# Substitutions in a nanobody against a UPF0033 domain-containing protein

The target is a UPF0033 domain-containing protein, of which the sequence shown may be a single domain.

Target sequence: MAEANEELDVRGLNCPQPILRLRVGLKKIKPGQVLQVIATDPGSTRDIMTFCEQTDNTLLSSSQEAGNYIFFIQKD

The starting binder is a nanobody, numbered sequentially along the chain shown: QVQLQESGGGLVQAGGSLRLSCAASGNDLSKSNNGWYRQAPGKEREFVAAITRSGRLRYADSVKGRFTISRDNAKNTVYLQMNSLKPEDTAVYYCASGSGLYWGQGTQVTVSS

Co-folded model of the target and the binder:
């Protein structure tokens, strides 16, 4: 089970807001630290994968629970 | 159509080494993030190692110093060199590309004491 240094709640937000908030959230942690993101927009999984592909951040896990999409992202 | 095929798994005694390979077709691994994940029976799939598009390396704390991820662009293949293996490393190991967009079918690694 992954542990996070910071949590970002973007439930109820739709594209592009989860990614915009993710960029801000990553500034609150140091390289190598982990941000947990919880979202409800079903497009968030693909958007976060694309974000990690473009920015060298690492998507450590992606899961779904009760209508929520949960991600753990390690900052570059 | 992107396909990822893992190989190199097997049975090894504790303290031993294995090298896993993930050969890709239908994409260029050098232009994506690539990673290894593992899943032991009754447990969630967990992150093991990653190499980013730009060549940055990441490791789970439990394997740091023992495992090395690398990529051979000419062969379109990602490797996981696993040294100093422990029984706790026993799992099915999966290759992933595109930060989880594409997955291989997995290769079993079993470490006996």
């Amino acid at each position: 089970m992954a542990e996070a240094n910071e949590e970002l709640d973007v439930r109820g937000l739709n594209c592009p807001q989860p990614i915009l908030r993710l960029r801000v959230g990553l500034k609150k942690i140091k390289p190598g630290q982990v941000l947990q993101v919880i979202a409800t927009d079903p497009g968030s999984t693909r958007d976060i994968m694309t974000f990690c592909e473009q920015t060298d951040n690492t998507l450590l896990s992606s899961s779904q629970e009760a209508g929520n999409y949960i991600f753990f992202i390690q900052k570059d | 159509q992107v396909q990822l095929q893992e190989s190199g798994g097997g049975l090894v005694q504790a303290g031993g080494s294995l090298r896993l390979s993930c050969a890709a077709s239908g994409n260029d691994l050098s232009k994506s993030n690539n990673g290894w994940y593992r899943q032991a029976p009754g447990k969630e799939r967990e992150f093991v190692a990653a190499i980013t598009r730009s060549g940055r390396l990441r490791y789970a704390d439990s394997v740091k110093g023992r495992f090395t991820i690398s990529r051979d662009n000419a062969k379109n293949t990602v490797y996981l060199q696993m040294n100093s293996l422990k029984p706790e490393d026993t799992a099915v190991y999966y290759c992933a590309s595109g930060s989880g967009l594409y997955w291989g079918q997995g290769t079993q690694v079993t470490v006996s004491s």

Every structure and every effect described here was computed; none has been tested at the bench.

## Design 1: Arg56Tyr/Arg58Gln

The first design carried two substitutions in CDR2, Arg56Tyr and Arg58Gln, and was predicted to be deleterious. In the starting nanobody, both arginines formed salt bridges with the target's Asp76, and Arg56 also packed against it. Tyr56 kept the packing and reached the target's Asp56, while Gln58 hydrogen-bonded to the target's Gln74 and Asp76. The new contacts were numerous but uncharged, so the loss of both positive charges beside an acidic residue probably mattered. The pair cannot be separated here, and the starting sequence remained the template.

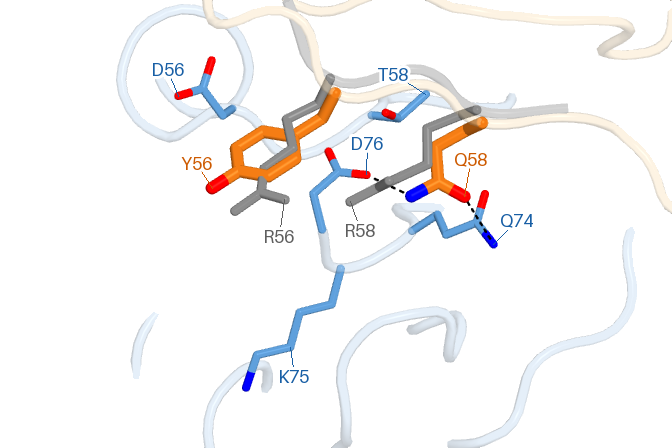
Arg56Tyr and Arg58Gln near target residues Asp56, Gln74 and Asp76, with the old side chains in gray, the new ones in orange and the target in blue. The close-ups each come from a single predicted structure, whose polar contacts are dashed; the text follows the consensus of the predictions, so the two can differ.

## Design 2: Asn33Asp

Asn33Asp, a single substitution in CDR1, was predicted to impair binding severely. In the template, the Asn33 side chain hydrogen-bonded to the backbone of the target's Cys52, while its own backbone hydrogen-bonded to the target's Glu53, against which the residue also packed. With Asp33 the model no longer placed the binder reliably, so no replacement contacts can be described. The likely problem is charge: aspartate brings a negative group close to the target's acidic Glu53. The template stayed as it was.

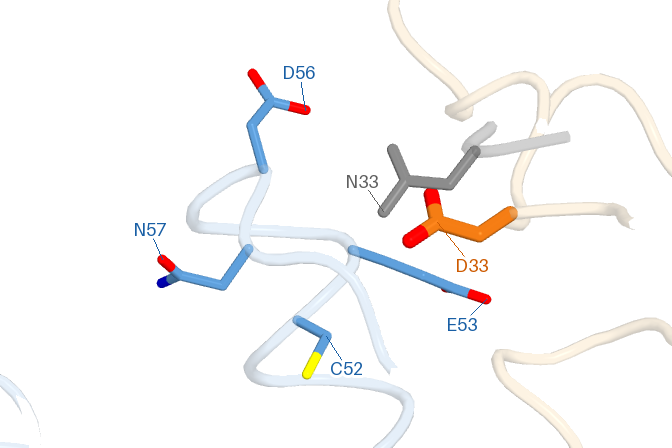
Asn33Asp near target residues Cys52, Glu53, Asp56 and Asn57.

## Design 3: Ser99Leu/Gly100Lys

Two neighboring CDR3 substitutions, Ser99Leu and Gly100Lys, made the design much less likely to bind, by the model. Ser99 had been well used: it packed on the target's Met49, Glu53 and Leu59 and hydrogen-bonded to Glu53 through both backbone and side chain. Gly100 only grazed Met49. No dependable pose emerged for the double variant. Leucine cannot supply the side-chain hydrogen bond that serine made, which may have contributed, but the share owed to Lys100 is unknown. Neither substitution was kept.

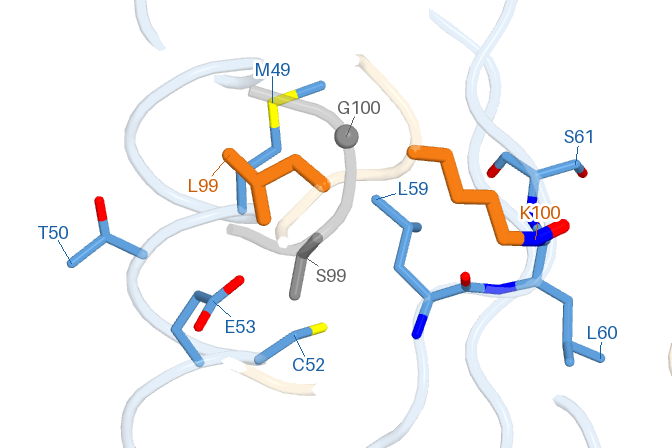
Ser99Leu and Gly100Lys near target residues Met49, Glu53 and Leu59.

## Design 4: Asn33Gln/Ser54Gly

This design joined Asn33Gln in CDR1 to Ser54Gly in CDR2, and it was predicted to be beneficial. Gln33 preserved the hydrogen bonds of Asn33 and added a side-chain bond to the backbone of the target's Asn57, as well as packing on its Asp56. Gly54 gave up the serine side chain's hydrogen bond to Asp56 but made one from its backbone instead. Nearby, the binder's Arg53 gained contacts with the target's Glu53 and Gln54, while Arg56 lost its packing on Asp76. The longer, still neutral amide at position 33 plausibly helped by reaching further, though the two substitutions were not tested apart. Both were carried into the new template.

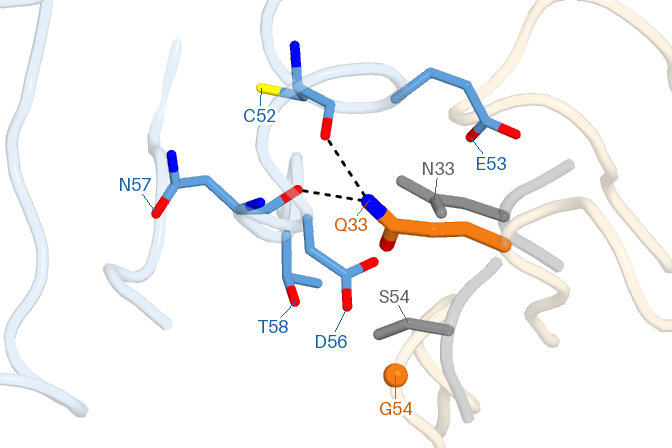
Asn33Gln and Ser54Gly near target residues Cys52, Glu53, Asp56 and Asn57.

## Design 5: Ser32Lys

Ser32Lys, also in CDR1, was expected to reduce affinity. Ser32 sat at the edge of the interface, making only slight contact with the target's Glu53, and Lys32 did no more. A positive charge near a glutamate might have been expected to help, yet no salt bridge was modelled. The contacts do not explain the decline. Ser32 was retained.

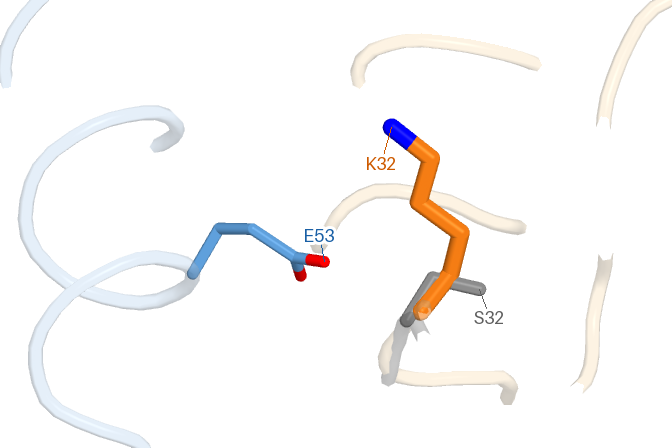
Ser32Lys near target residue Glu53.

## Design 6: Arg58Pro/Ser99Thr/Gly100Met

Three substitutions came together here, Arg58Pro in CDR2 with Ser99Thr and Gly100Met in CDR3, and the design was more likely to bind, by the model. Pro58 surrendered a good deal: Arg58 had packed on the target's Gln74, hydrogen-bonded to the backbone of Lys75 and formed a salt bridge with Asp76, whereas proline only brushed Thr58 and Gln74. Thr99 maintained hydrogen bonds to the target's Glu53 and packed on Met49 and Leu59. Met100 turned a marginal glycine contact into packing on Met49, Leu59, Ser61 and Ser62. That added nonpolar surface may have outweighed the lost charge, but the contribution of each substitution remains unresolved. All three entered the template.

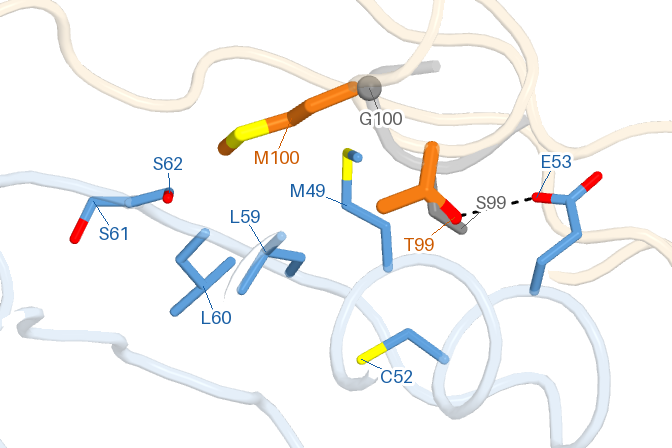
Ser99Thr and Gly100Met near target residues Met49, Glu53, Leu59, Ser61 and Ser62.

## Design 7: Leu101Phe

A single CDR3 substitution, Leu101Phe, was predicted to improve binding. Leu101 had made only light contact with the target's Arg46 and Met49; Phe101 packed firmly on both and on Thr50. Its larger aromatic surface is a reasonable explanation, and because nothing else was changed, the predicted gain belongs to this substitution. Arg53 of the binder also recovered a hydrogen bond to the backbone of the target's Gln54, while Thr52 lost its packing on Asp56. Phe101 joined the template.

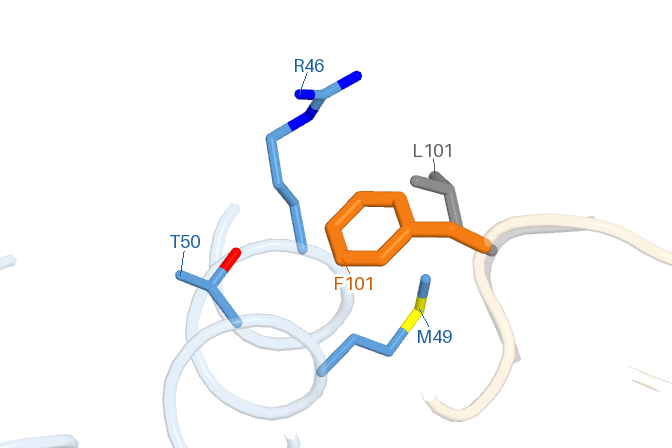
Leu101Phe near target residues Arg46, Met49 and Thr50.

## Design 8: Ser32Lys/Thr52Ser/Arg53Pro

Ser32Lys returned, now with Thr52Ser and Arg53Pro in CDR2, and the combination was predicted to be strongly deleterious. In the template, Thr52 hydrogen-bonded to the target's Asp56, and the Arg53 side chain hydrogen-bonded to the backbone of Glu53 and Gln54. The Arg53 backbone also bonded to Asp56. The model found no trustworthy placement for the variant. Proline has neither arginine's charge nor its hydrogen-bonding side chain, a probable handicap, but three simultaneous changes prevent a firm assignment. The template was unchanged.

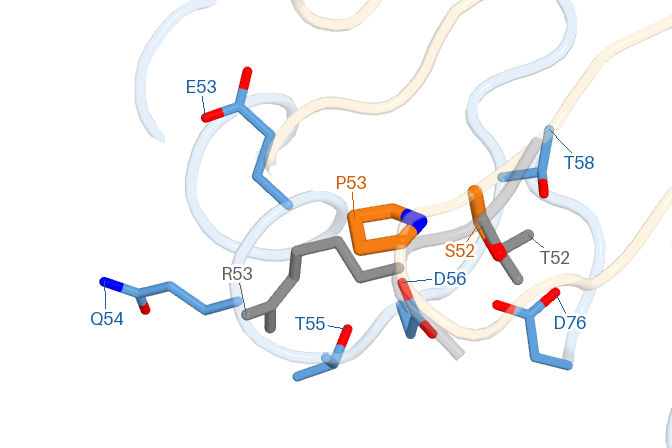
Thr52Ser and Arg53Pro near target residues Glu53, Gln54 and Asp56.

## Design 9: Arg56Asn/Gly98Ala

Arg56Asn in CDR2, paired with Gly98Ala in CDR3, was expected to reduce affinity. Arg56 packed on the target's Asp76 and formed a salt bridge with it; Asn56, shorter and uncharged, scarcely reached it. Position 98 grazed the target's Glu53 before and after, and Met100 lost its packing on Ser62. The missing charge at position 56 is the likeliest reason, although Gly98Ala was never tested alone. Both original residues stayed.

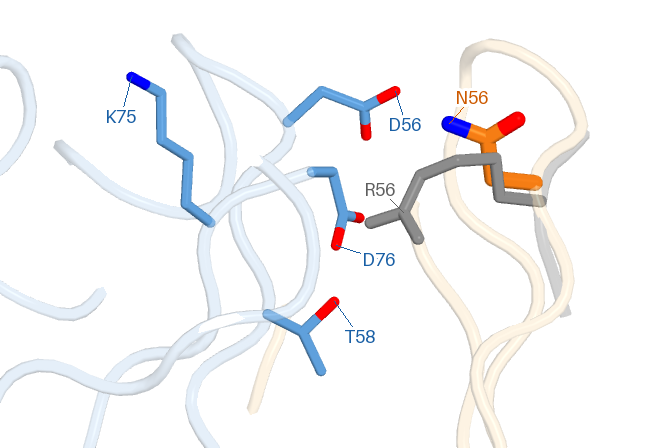
Arg56Asn near target residues Asp56, Thr58, Lys75 and Asp76.

## Design 10: Ala50Leu/Met100Leu

Ala50Leu in CDR2 and Met100Leu in CDR3 together were predicted to impair binding by a wide margin. Leu50 packed on the target's Thr58, which Ala50 had only skimmed. Leu100 still packed on Met49 and Leu59 but lost Ser61 and Ser62. Leucine is nonpolar like methionine but shorter, which may account for the lost reach; whether that or the bulkier residue at position 50 did more harm is unclear. The template kept Ala50 and Met100.

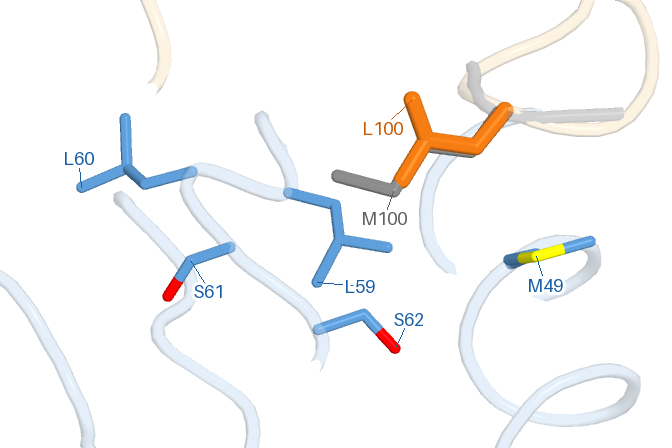
Met100Leu near target residues Met49, Leu59, Ser61 and Ser62.

## Design 11: Gly54Val/Arg56Tyr

With two CDR2 substitutions, Gly54Val and Arg56Tyr, the design was far less likely to bind, by the model. Val54 kept the backbone hydrogen bond to the target's Asp56 and added packing on it. Tyr56 packed on Asp76 but could not form arginine's salt bridge, and Gln33 lost its packing on the target's Glu53. The absent charge probably contributed, as may the nonpolar valine beside an acidic residue, but the pair was not separated. Neither was carried forward.

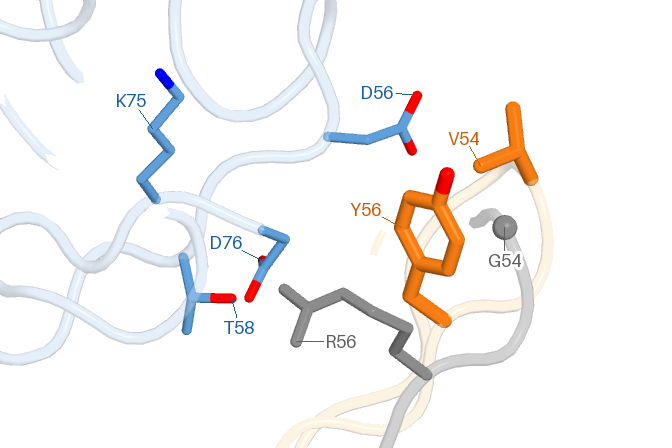
Gly54Val and Arg56Tyr near target residues Asp56 and Asp76.

## Design 12: Arg56Lys

Arg56Lys, tested alone, was predicted to be deleterious. Lys56 preserved the salt bridge with the target's Asp76 but not the packing. Elsewhere, Gln33 lost its packing on the target's Glu53, and the side chains of Arg53 and Thr99 each lost a hydrogen bond to the target's backbone, despite some new packing. Charge alone therefore seems insufficient here; arginine's larger head group may suit Asp76 better. Arg56 stayed in the template.

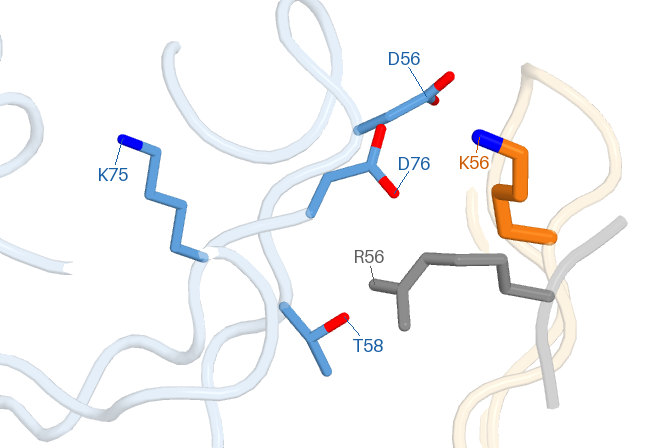
Arg56Lys near target residues Asp56, Thr58, Lys75 and Asp76.

## Design 13: Ala50Arg/Pro58Arg

Ala50Arg and Pro58Arg, both in CDR2, were together expected to reduce affinity greatly. Arg50 packed on the target's Thr58, and Arg58 regained a salt bridge with Asp76. Arg56, however, lost its packing on that same aspartate. Two arginines may compete for one small acidic site, though the effect of Arg50 cannot be isolated. The template held on to Ala50 and Pro58.

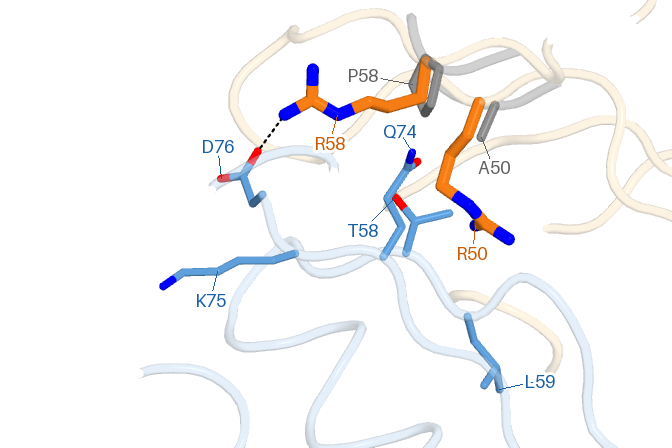
Ala50Arg and Pro58Arg near target residues Thr58, Gln74 and Asp76.

## Design 14: Arg53Lys/Thr99Tyr

Arg53Lys in CDR2 and Thr99Tyr in CDR3 were jointly predicted to be strongly deleterious. Arg53 had hydrogen-bonded to the target's Glu53, Gln54 and Asp56, while Thr99 hydrogen-bonded to Glu53 and packed on Leu59. The variant had no pose the model could support. Tyrosine is much larger than threonine and may not fit the same space, but Lys53 could share responsibility. Both substitutions were dropped.

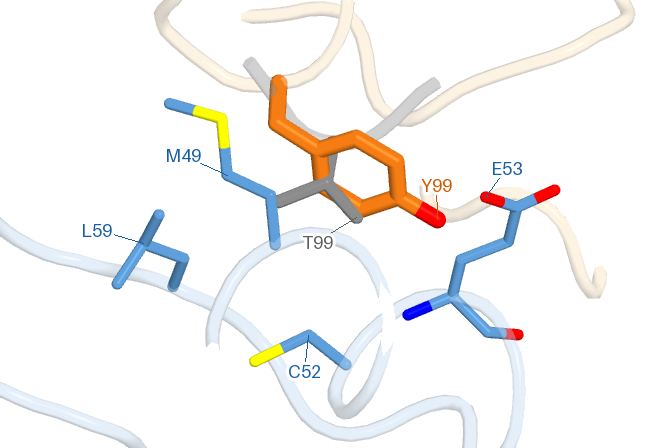
Thr99Tyr near target residues Met49, Cys52, Glu53 and Leu59.

## Design 15: Gln33Ser/Pro58Arg/Gly98Leu

This design combined Gln33Ser in CDR1, Pro58Arg in CDR2 and Gly98Leu in CDR3, and was much less likely to bind, by the model. Gln33 had hydrogen-bonded to the backbone of the target's Cys52 and Asn57 and packed on Glu53 and Asp56; Pro58 and Gly98 made only faint contacts. The predicted placement was too uncertain to interpret. Serine is probably too short to replace glutamine's reach, but the other two changes also remain suspects. The template did not change.

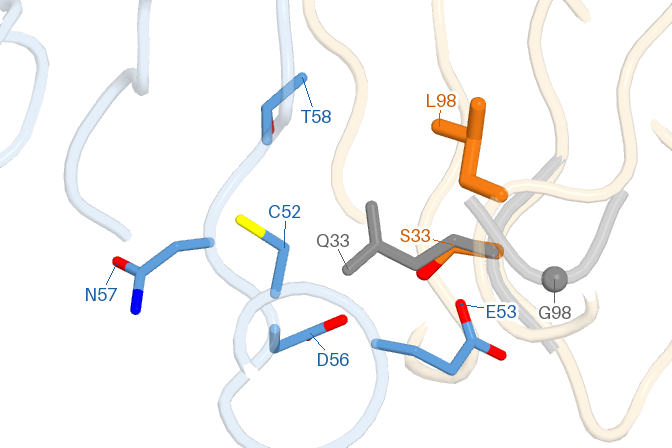
Gln33Ser and Gly98Leu, laid onto the earlier design's pose, near target residues Cys52, Glu53, Asp56 and Asn57.

## Design 16: Pro58Gln

Pro58Gln alone was predicted to be strongly deleterious. Gln58 packed on the target's Thr58, where Pro58 had made only passing contact with Thr58 and Gln74. The local contacts thus improved slightly while the prediction fell sharply, so they do not explain the result. Pro58 was kept.

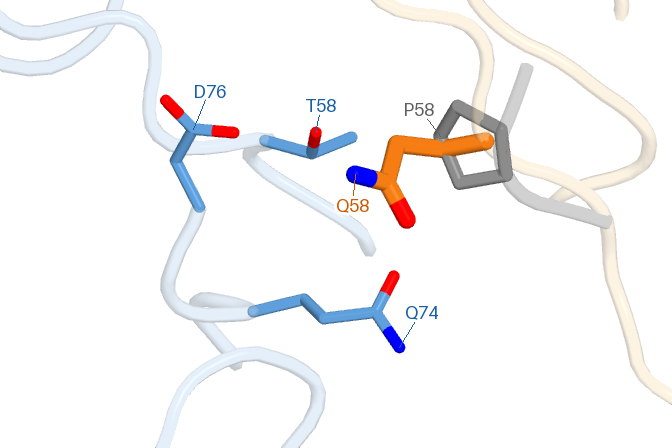
Pro58Gln near target residues Thr58, Gln74 and Asp76.

## Design 17: Pro58Ser

Pro58Ser, again a lone substitution, was predicted to impair binding heavily. Ser58 gained a hydrogen bond to the target's Gln74, but changes spread beyond it: Gln33 exchanged its bond to the backbone of Cys52 for one to Leu59 and lost its packing on Glu53, while Phe47 lost its packing on Thr58. Proline's rigidity may help hold CDR2 in a favorable shape, an inference the contacts cannot confirm. Pro58 remained.

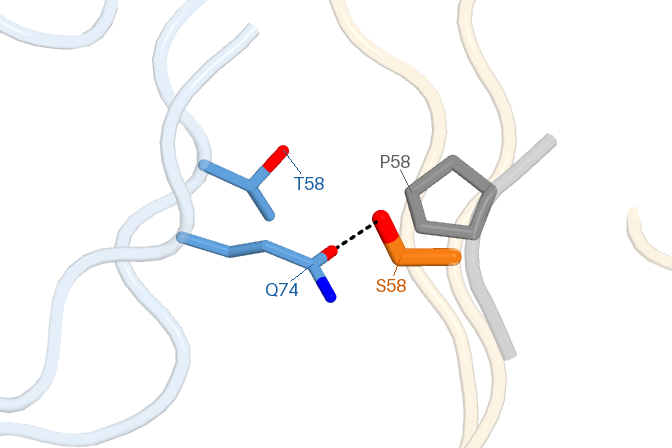
Pro58Ser near target residues Thr58 and Gln74.

## Design 18: Arg53Thr/Gly54Glu/Pro58Val

Three CDR2 substitutions, Arg53Thr, Gly54Glu and Pro58Val, were together expected to reduce affinity substantially. Thr53 no longer hydrogen-bonded to the backbone of the target's Gln54. Glu54 packed on Asp56, setting two negative charges side by side, a likely liability. Val58 packed on the target's Thr58, yet Gln33 and Phe47 lost contacts much as they had with Ser58. No single substitution can be blamed, and none was adopted.

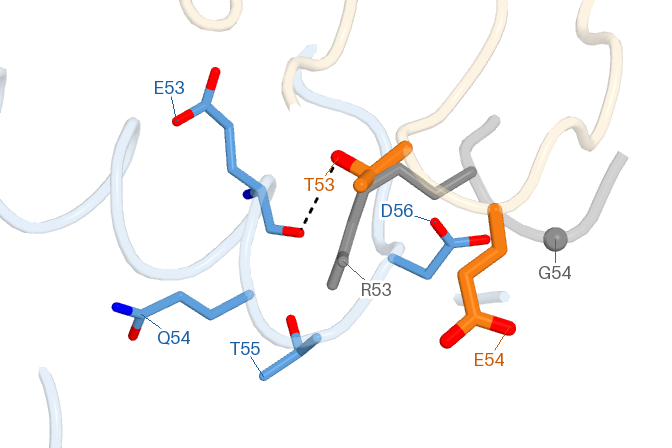
Arg53Thr and Gly54Glu near target residues Glu53, Gln54 and Asp56.

## Design 19: Ser32Leu

Ser32Leu in CDR1 was predicted to be neutral. Leu32, like Ser32, made only slight contact with the target's Glu53, which is consistent with little change. The template was left as it stood.

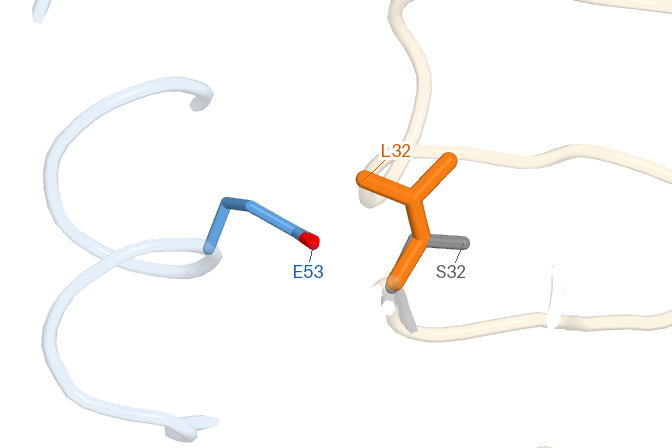
Ser32Leu near target residue Glu53.

## The resulting nanobody

The best design was the template set by Leu101Phe, which also carries Asn33Gln, Ser54Gly, Arg58Pro, Ser99Thr and Gly100Met. It is predicted to be far better than the starting nanobody, with a confidently modelled interface: QVQLQESGGGLVQAGGSLRLSCAASGNDLSKSQNGWYRQAPGKEREFVAAITRGGRLPYADSVKGRFTISRDNAKNTVYLQMNSLKPEDTAVYYCASGTMFYWGQGTQVTVSS

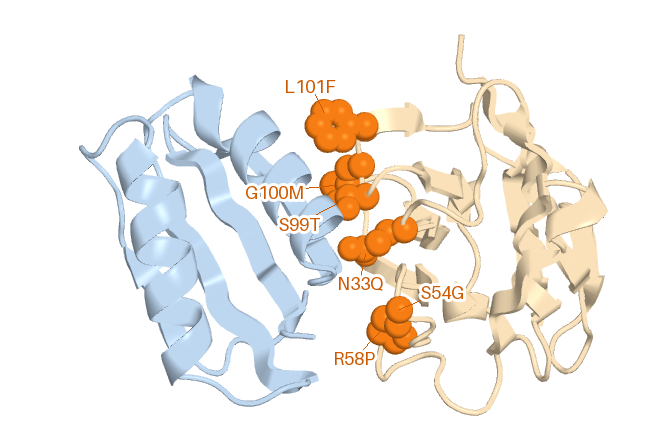
The whole complex, with the target in pale blue, the binder in pale orange and the side chains that differ from the start as orange spheres.

## What this target wants from a binder

The predictions favor a binder that serves two different surfaces. Against the target's nonpolar patch around Met49 and Leu59, CDR3 should offer bulk: phenylalanine at position 101 has the clearest support, having been tested alone, and methionine at 100 looks favorable, though it arrived with other changes. Position 99 appears to want a small hydroxyl side chain, serine or threonine, that can bond to the target's Glu53; leucine and tyrosine fared badly, but only in combinations.

Around the target's acidic residues, the predictions favor neutral or positive groups. Position 33 suits a neutral amide, with glutamine plausibly better than asparagine, and aspartate should be avoided. Position 56 calls for arginine, which pairs charge with packing against Asp76; even lysine was predicted to be worse. Arginine at 53 and glycine at 54 also look worth keeping, although their replacements were never tested singly.

Position 58 carries a caution. Proline makes few contacts, yet glutamine and serine, each tested alone, were predicted to be much worse despite gaining some. Added contacts there are a poor guide. Position 32 offers little: leucine changed nothing and lysine was predicted to hurt.